The target is a putative nucleoprotein/polynucleotide-associated enzyme from Oceanospirillaceae. Its binding site combines a set of strands, a neighboring helix and a long, acidic stretch near the C-terminus that is mostly loop.

Target sequence: MAGSLKDQLLNMGLVDKKKAKQAETEKRQQKKKASKARKSGQAVVDEQAEKQQQLEQQRKAKQEKDRELNRQRDEERRNREIEAQCRQMINQHHIALPKDGEVAYNFVYDKKVKTLYVDDTLQGQLIRGQLAIAVLEEKFYLLPDLFAEKIEQRIPDYVIRIEPEEEPDEDDPYADYKIPDDLMW

The binder is a 90-residue minibinder with three helices, and its starting sequence is: SRRRQAEESERLRERYHPIVERRFRDAPDKIRTFVLQRVVQLIQEVGYGLSARGLPGEKFLRQLRRQVRIRAEAILERYEAKERRRRARQ

A model of the two together, with the target as the first chain:
Amino acid sequence: MAGSLKDQLLNMGLVDKKKAKQAETEKRQQKKKASKARKSGQAVVDEQAEKQQQLEQQRKAKQEKDRELNRQRDEERRNREIEAQCRQMINQHHIALPKDGEVAYNFVYDKKVKTLYVDDTLQGQLIRGQLAIAVLEEKFYLLPDLFAEKIEQRIPDYVIRIEPEEEPDEDDPYADYKIPDDLMW
Amino acid sequence: SRRRQAEESERLRERYHPIVERRFRDAPDKIRTFVLQRVVQLIQEVGYGLSARGLPGEKFLRQLRRQVRIRAEAILERYEAKERRRRARQ
Repeated sequence: MAGSLKDQLLNMGLVDKKKAKQAETEKRQQKKKASKARKSGQAVVDEQAEKQQQLEQQRKAKQEKDRELNRQRDEERRNREIEAQCRQMINQHHIALPKDGEVAYNFVYDKKVKTLYVDDTLQGQLIRGQLAIAVLEEKFYLLPDLFAEKIEQRIPDYVIRIEPEEEPDEDDPYADYKIPDDLMW
Repeated sequence: SRRRQAEESERLRERYHPIVERRFRDAPDKIRTFVLQRVVQLIQEVGYGLSARGLPGEKFLRQLRRQVRIRAEAILERYEAKERRRRARQ
């Protein structure tokens, strides 16, 4: 039933509009409160003190903004370094796919089923967990498990790994795949 | 044949994709994707094991469908129970 697709898109747009409108309304109310205070008849003295307080608040806001920008810059540099390490590991250690592979190996990426064509040996290694799939720039690479573990520790999203089904025990792969603590399980 | 085995595996993947979407519709996308990954992997693990046993074509297809049906349901029930516990903590 495709009739509700339009309604879903409109609902998403309505939520965005409502949030933006609430923020604008709050801004207008704050301006009205400040204007009312200036009609008190002692506006000259209050205005100089308010101006001085505004300058102090502007300095504090600039300092906080500069600290946040420096933190963002440092984080971006660390992220680029980590990404370069993972790229180098993939480029240096990936296993070439056979040119005439006849076996389809299926996995999920970006909510879609993807396929790599391998041979019987690689299929068995993938199923047993001796190989994993790494993603670099929307391309897929086979990696020995040792290097896939190193990449997972750095950027989990770069590695696609599905443990064989087995009885649950203390090593539940669902929990160990590090669904973030705020998502639990 | 190899082609028929791959076609049946694809049919099973296409069958279970909407089942996972429906049964986990209220779960976060990350969890729903994870459950789909488990089902996709199950299908090819069963197919790999059946090929290793050398089952002939028709017997292969019957066992593939049967084992996937049984074991996929077990997977879905296990993760639905985990999802119910997650939602109850709200």

All structures and outcomes here are computed rather than measured, so they are plausible predictions that remain untested. Each variant is made from, and compared with, the working design, meaning the best one so far.

Q: How does R71->H, in the binder's third helix, affect the starting design?

A: It ranks far worse. Binder R71 forms a salt bridge with target E165, and with histidine there the binder cannot be placed reliably. Histidine is shorter and mostly uncharged, so it may suit this acidic region poorly, although the bridge itself need not be the cause. R71 stays.

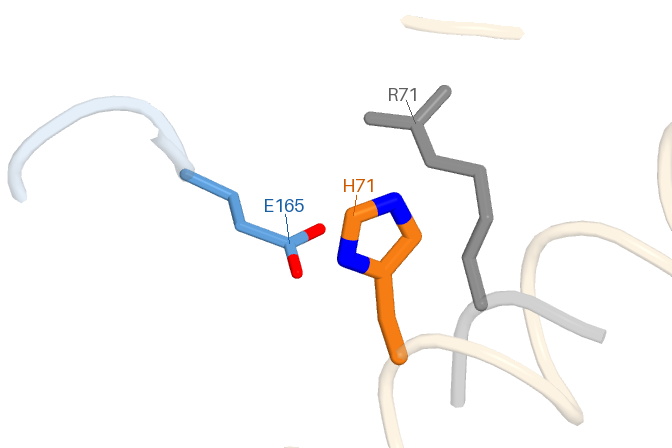
R71->H is shown on the earlier pose near target E165, with the old side chain gray, the new one orange and target residues blue. The close-ups each come from a single predicted structure, whose polar contacts are dashed; the description keeps to bonds found in a majority of the models.

Q: What happens with D29->Q, in the second helix?

A: The predicted effect is strongly negative. Binder D29 rests against target K111 and forms a salt bridge with it, whereas the variant has no dependable binding arrangement. Glutamine can hydrogen-bond but is neutral, which suggests that the charge matters beside this loop lysine. D29 is kept.

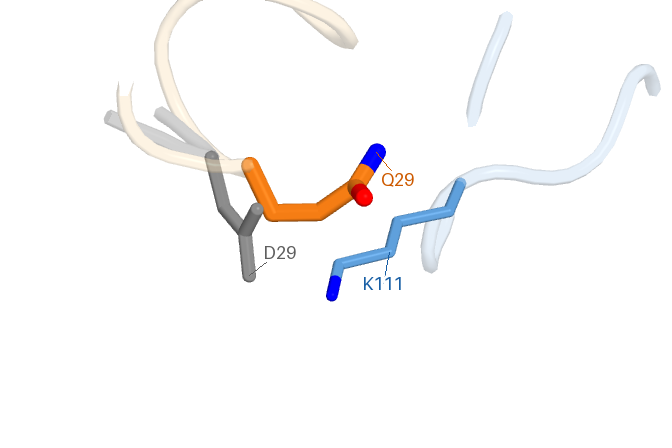
D29->Q is laid onto the earlier pose beside target K111.

Q: How does Q41->A, further along that helix, compare?

A: It is predicted to impair binding severely. Binder Q41 hydrogen-bonds to target Y105 and touches I162. A methyl group probably cannot do either job, and the variant's position on the target is uncertain. The working design is unchanged.

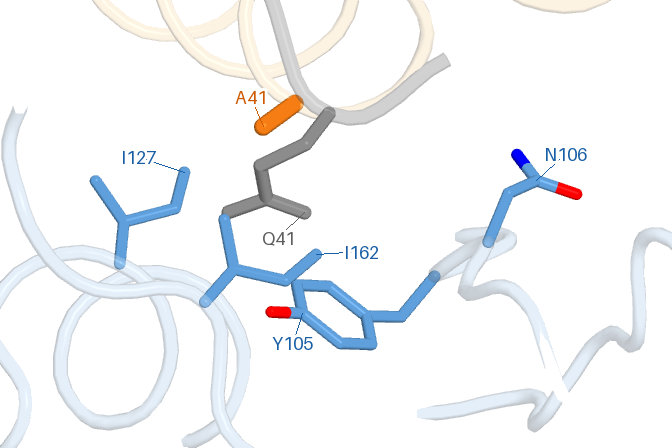
Q41->A appears with target Y105, N106, I127 and I162.

Q: What is the effect of F34->D/Q37->V, both in the second helix?

A: The pair ranks worse. Neither F34 nor D34 contacts the target consistently. Binder V37 still touches target V108 but cannot make the hydrogen bond that Q37 makes to its backbone. The binder shifts, losing the bond from Q41 to target Y105 and the bridge from R71 to target E165. Either the missing amide or an added negative charge near an acidic target could be responsible, and neither mutation is kept.

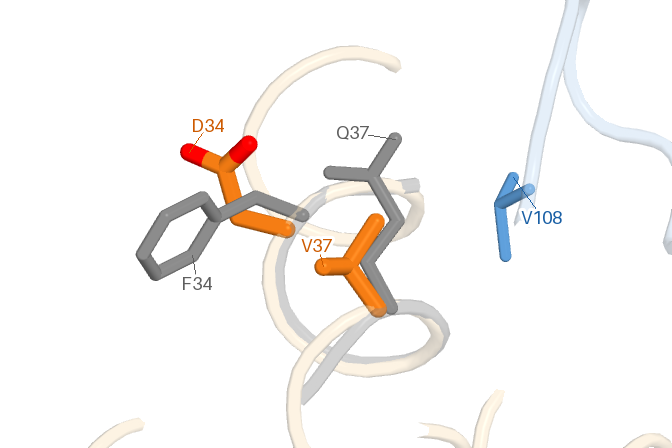
F34->D/Q37->V is shown with target V108, the old binder laid onto the new pose.

Q: What does Y48->S, late in the second helix, do?

A: It has a large negative predicted effect. Binder Y48 lies against Q123, G124 and I127 of the target helix and hydrogen-bonds to R128. With serine, no convincing complex emerges. Glycine leaves room on a helix surface for a broad ring, and serine is probably too small to cover that patch or reach the arginine. Y48 remains.

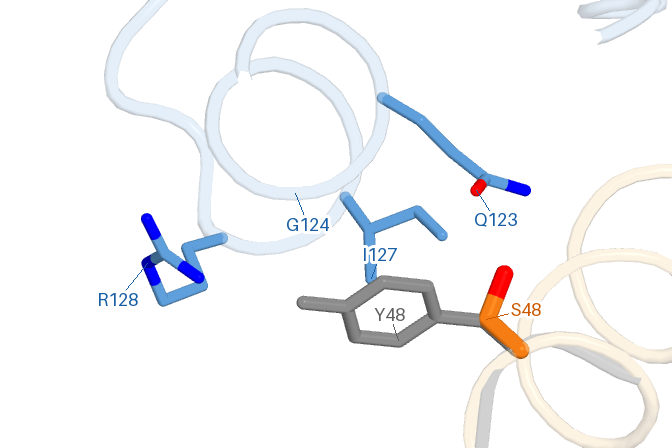
Y48->S is placed on the earlier pose with target Q123, G124, I127 and R128.

Q: How does L36->V, in the second helix, fare?

A: This variant ranks far worse and is set aside. Binder L36 touches target V108, while the valine version finds no reliable fit. Both residues are hydrophobic, but valine is shorter and branches next to the backbone, which may disturb the helix or its seating on the strand.

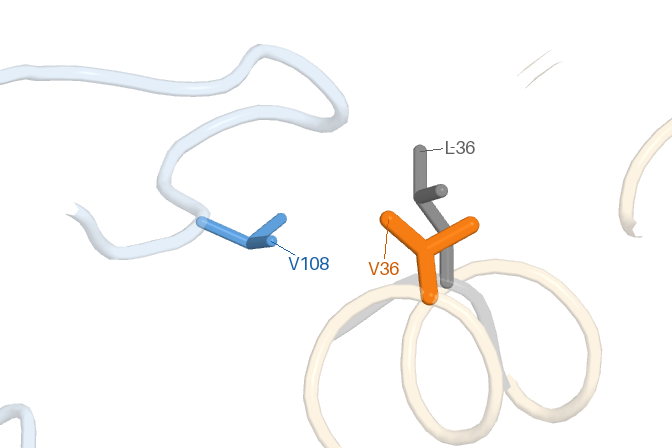
L36->V is shown next to target V108.

Q: What follows from R13->Y/K82->V, in the first and third helices?

A: The ranking is about the same. Binder Y13 keeps R13's contact with target N106 and adds a hydrogen bond to it. Position 82 trades a salt bridge with target D172 for nonpolar contact with I179 and W185.

As the binder shifts, its R38 gains bonds to target P164 and E165, and its E45 bonds to the E165 backbone. The hydrogen bond from binder Q37 and the salt bridge from R71 disappear. Gains and losses may cancel, and the starting sequence remains the working design.

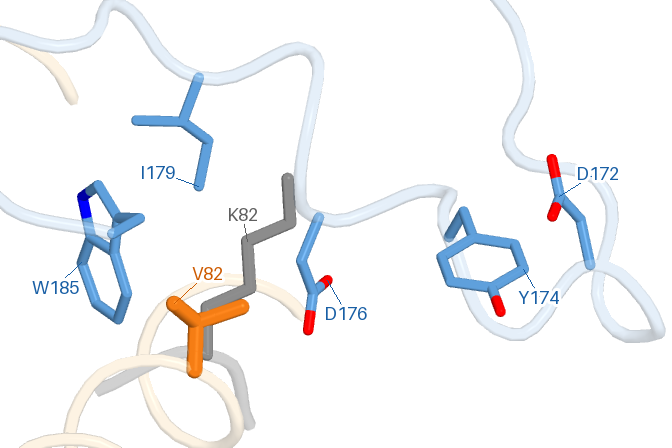
K82->V appears with target D172, Y174, D176, I179 and W185.

Q: How does Q37->Y/R86->L, in the second and third helices, rank?

A: It ranks far worse. Binder Q37 touches target V108 and bonds to its backbone, R86 has no consistent partner, and the variant cannot be positioned with confidence. A bulky ring crowding the strand is a plausible cause, but the mutations are not tested separately. Both are dropped.

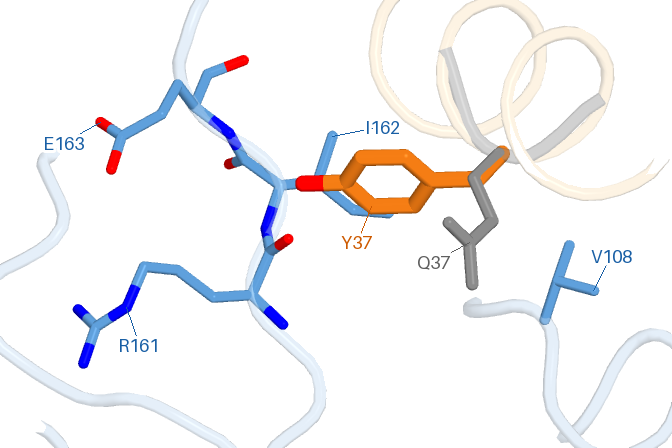
Q37->Y is laid onto the earlier pose with target V108, R161, I162 and E163.

Q: What happens with Q44->N, in the second helix?

A: It is predicted to improve binding. Like glutamine, binder N44 touches target Y105 and N106 and bonds to the N106 backbone, but it also hydrogen-bonds to the N106 side chain. The binder shifts so that its S9 bonds to target N106 and its E10 engages Y117, while the links from Q37 to the target V108 backbone and from R71 to target E165 are lost. The shorter amide appears to seat the binder better on the strands. Q44->N enters the working design.

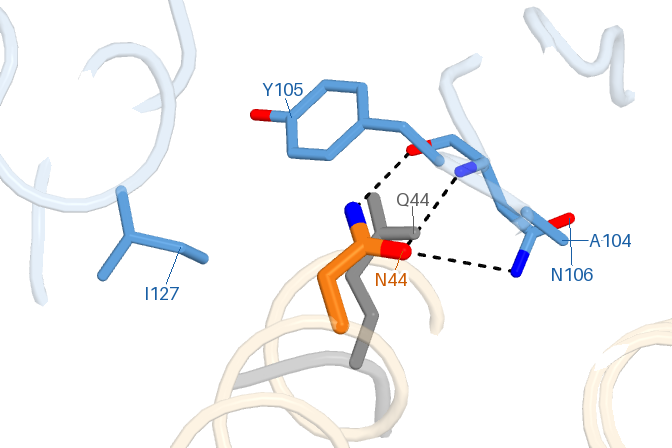
Q44->N is shown with target A104, Y105, N106 and I127.

Q: With N44 in place, what does R38->A in the same helix do?

A: The predicted effect is strongly negative. Binder R38 hydrogen-bonds to the backbone of target E163, and the alanine variant has no well-defined placement. Arginine's reach and positive charge probably both suit this acidic loop, and R38 is retained.

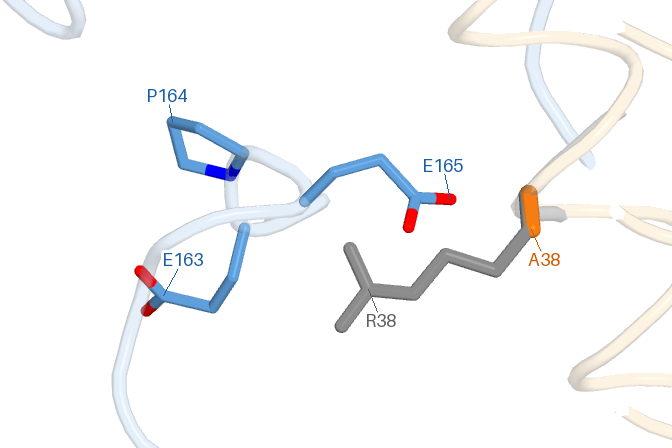
R38->A is placed on the earlier pose near target E163, P164 and E165.

Q: How does D29->E compare with the working design?

A: The predicted effect is neutral. The binder shifts, yet E29 preserves both the contact and the salt bridge with target K111. Alongside the glutamine result, this suggests that charge matters more than length here. The working design keeps D29.

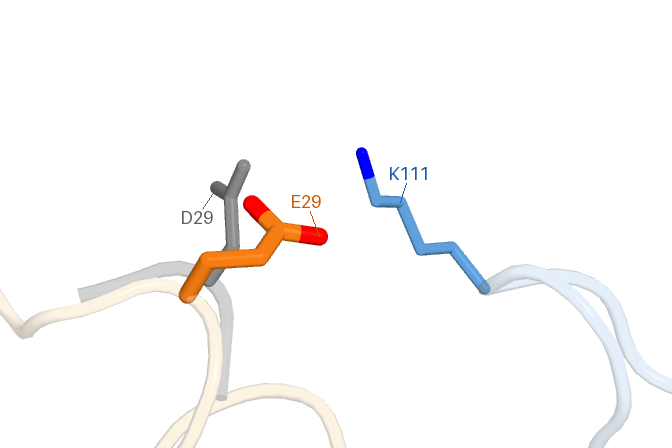
D29->E is shown beside target K111.

Q: What is the effect of F34->R?

A: It ranks better. Where phenylalanine has no consistent partner, binder R34 forms a salt bridge with target E163. A long, positive side chain plausibly complements the acidic loop, a reading that also fits the poorer result of the pair containing D34. F34->R is carried forward with Q44->N.

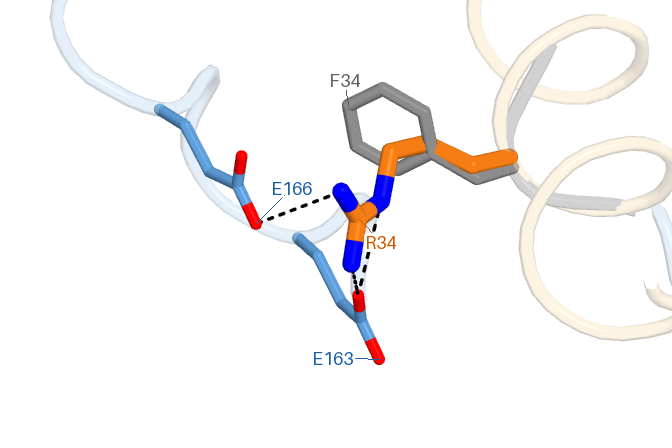
F34->R appears with target E163 and E166, the old binder laid onto the new pose.

Q: What comes of R13->A/E14->Q, in the first helix?

A: The predicted effect is positive. Binder R13 hydrogen-bonds to target N106 and T115 and touches V113, whereas A13 only rests against N106. Binder Q14, unlike E14, engages the target, touching V113 and bonding to its backbone. Binder A6 also settles against target V103, A104 and Y117.

In exchange, binder E10 loses its packing against target Y117, and R34 and R38 lose their bonds to target E163. A smaller residue at 13 and a neutral amide at 14 may let the helix lie closer to the strands, but neither can be credited alone. Both join the working design.

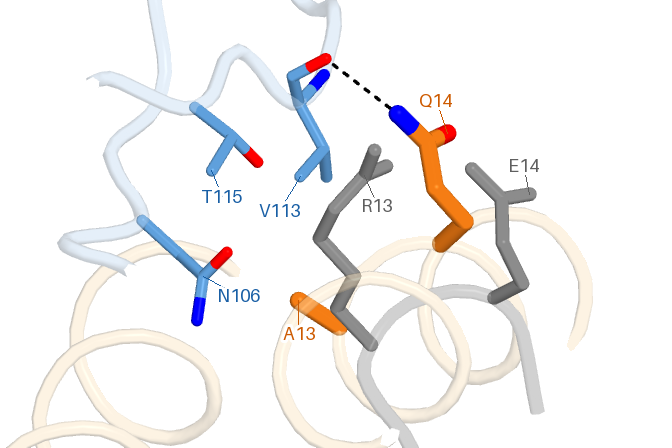
R13->A/E14->Q is shown with target N106, V113 and T115.

Q: How does L36->D fare in this background?

A: It ranks about the same. Binder D36 still touches target V108 but gives up V113, which binder H17 now lies against. Packing by binder D29, R34 and Y79 against target K111, P164 and E165, respectively, is lost. The contacts do not explain why a charge is tolerated. Aspartate shares leucine's branching pattern and valine does not, so shape may matter, though the valine variant comes from a different working design. L36 stays.

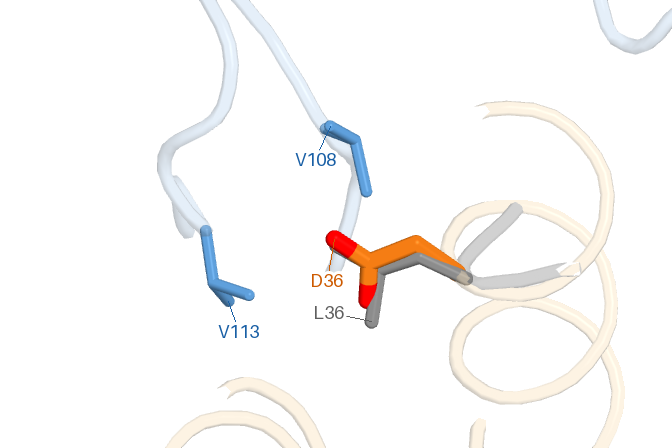
L36->D appears with target V108 and V113.

Q: What does Q63->E, in the third helix, do?

A: Predicted binding is essentially unchanged. Neither residue has a lasting contact with the target, which probably explains the tolerance. Binder K30, Y79 and R85 stop packing against target E163, E165 and D169, respectively, at no evident cost. The mutation is not adopted.

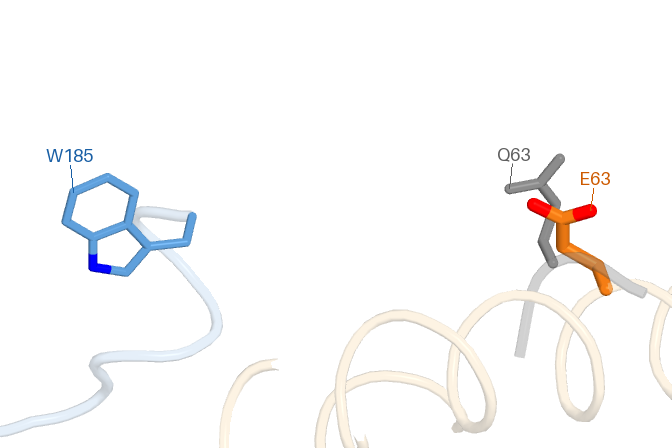
Q63->E is shown with target W185.

The best design overall carries R13->A/E14->Q/F34->R/Q44->N. It ranks far better than the start, and its interface is predicted with confidence.

Final sequence: SRRRQAEESERLAQRYHPIVERRFRDAPDKIRTRVLQRVVQLINEVGYGLSARGLPGEKFLRQLRRQVRIRAEAILERYEAKERRRRARQ

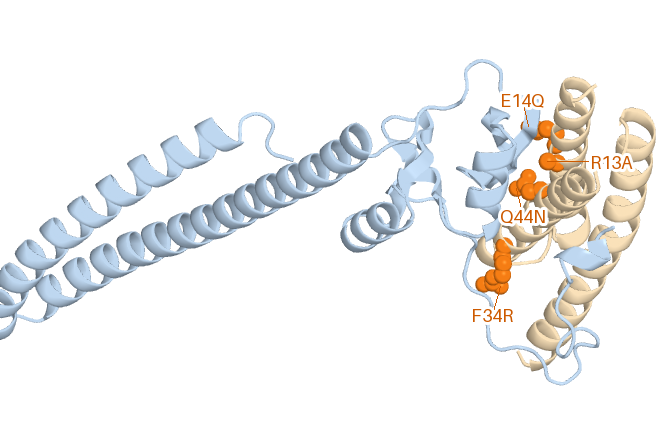
The whole final complex shows the target in pale blue and the binder in pale orange, with side chains that differ from the start as orange spheres.

The predictions favor a binder whose second helix carries the core of the interface. Against the target strands they favor amides, with binder Q41 bonding to Y105 and the shorter N44 to N106. Binder Y48 supplies a large aromatic ring over the target helix, and an acid at position 29 pairs with target K111. Long, positive side chains at 34 and 38 suit the target loop around E163 to E165, even though their exact partners vary. On the first helix, a small residue at 13 together with a neutral amide at 14 is favored beside target N106 and V113.

The predictions disfavor cutting binder positions 38, 41 or 48 down to small residues, neutralizing 29, or placing valine at 36. Arginine is preferred over histidine at 71, although it finally touches target L183 and its original salt bridge appears dispensable. Keeping glutamine at 37 also looks prudent, with the caution that the evidence comes only from paired mutations.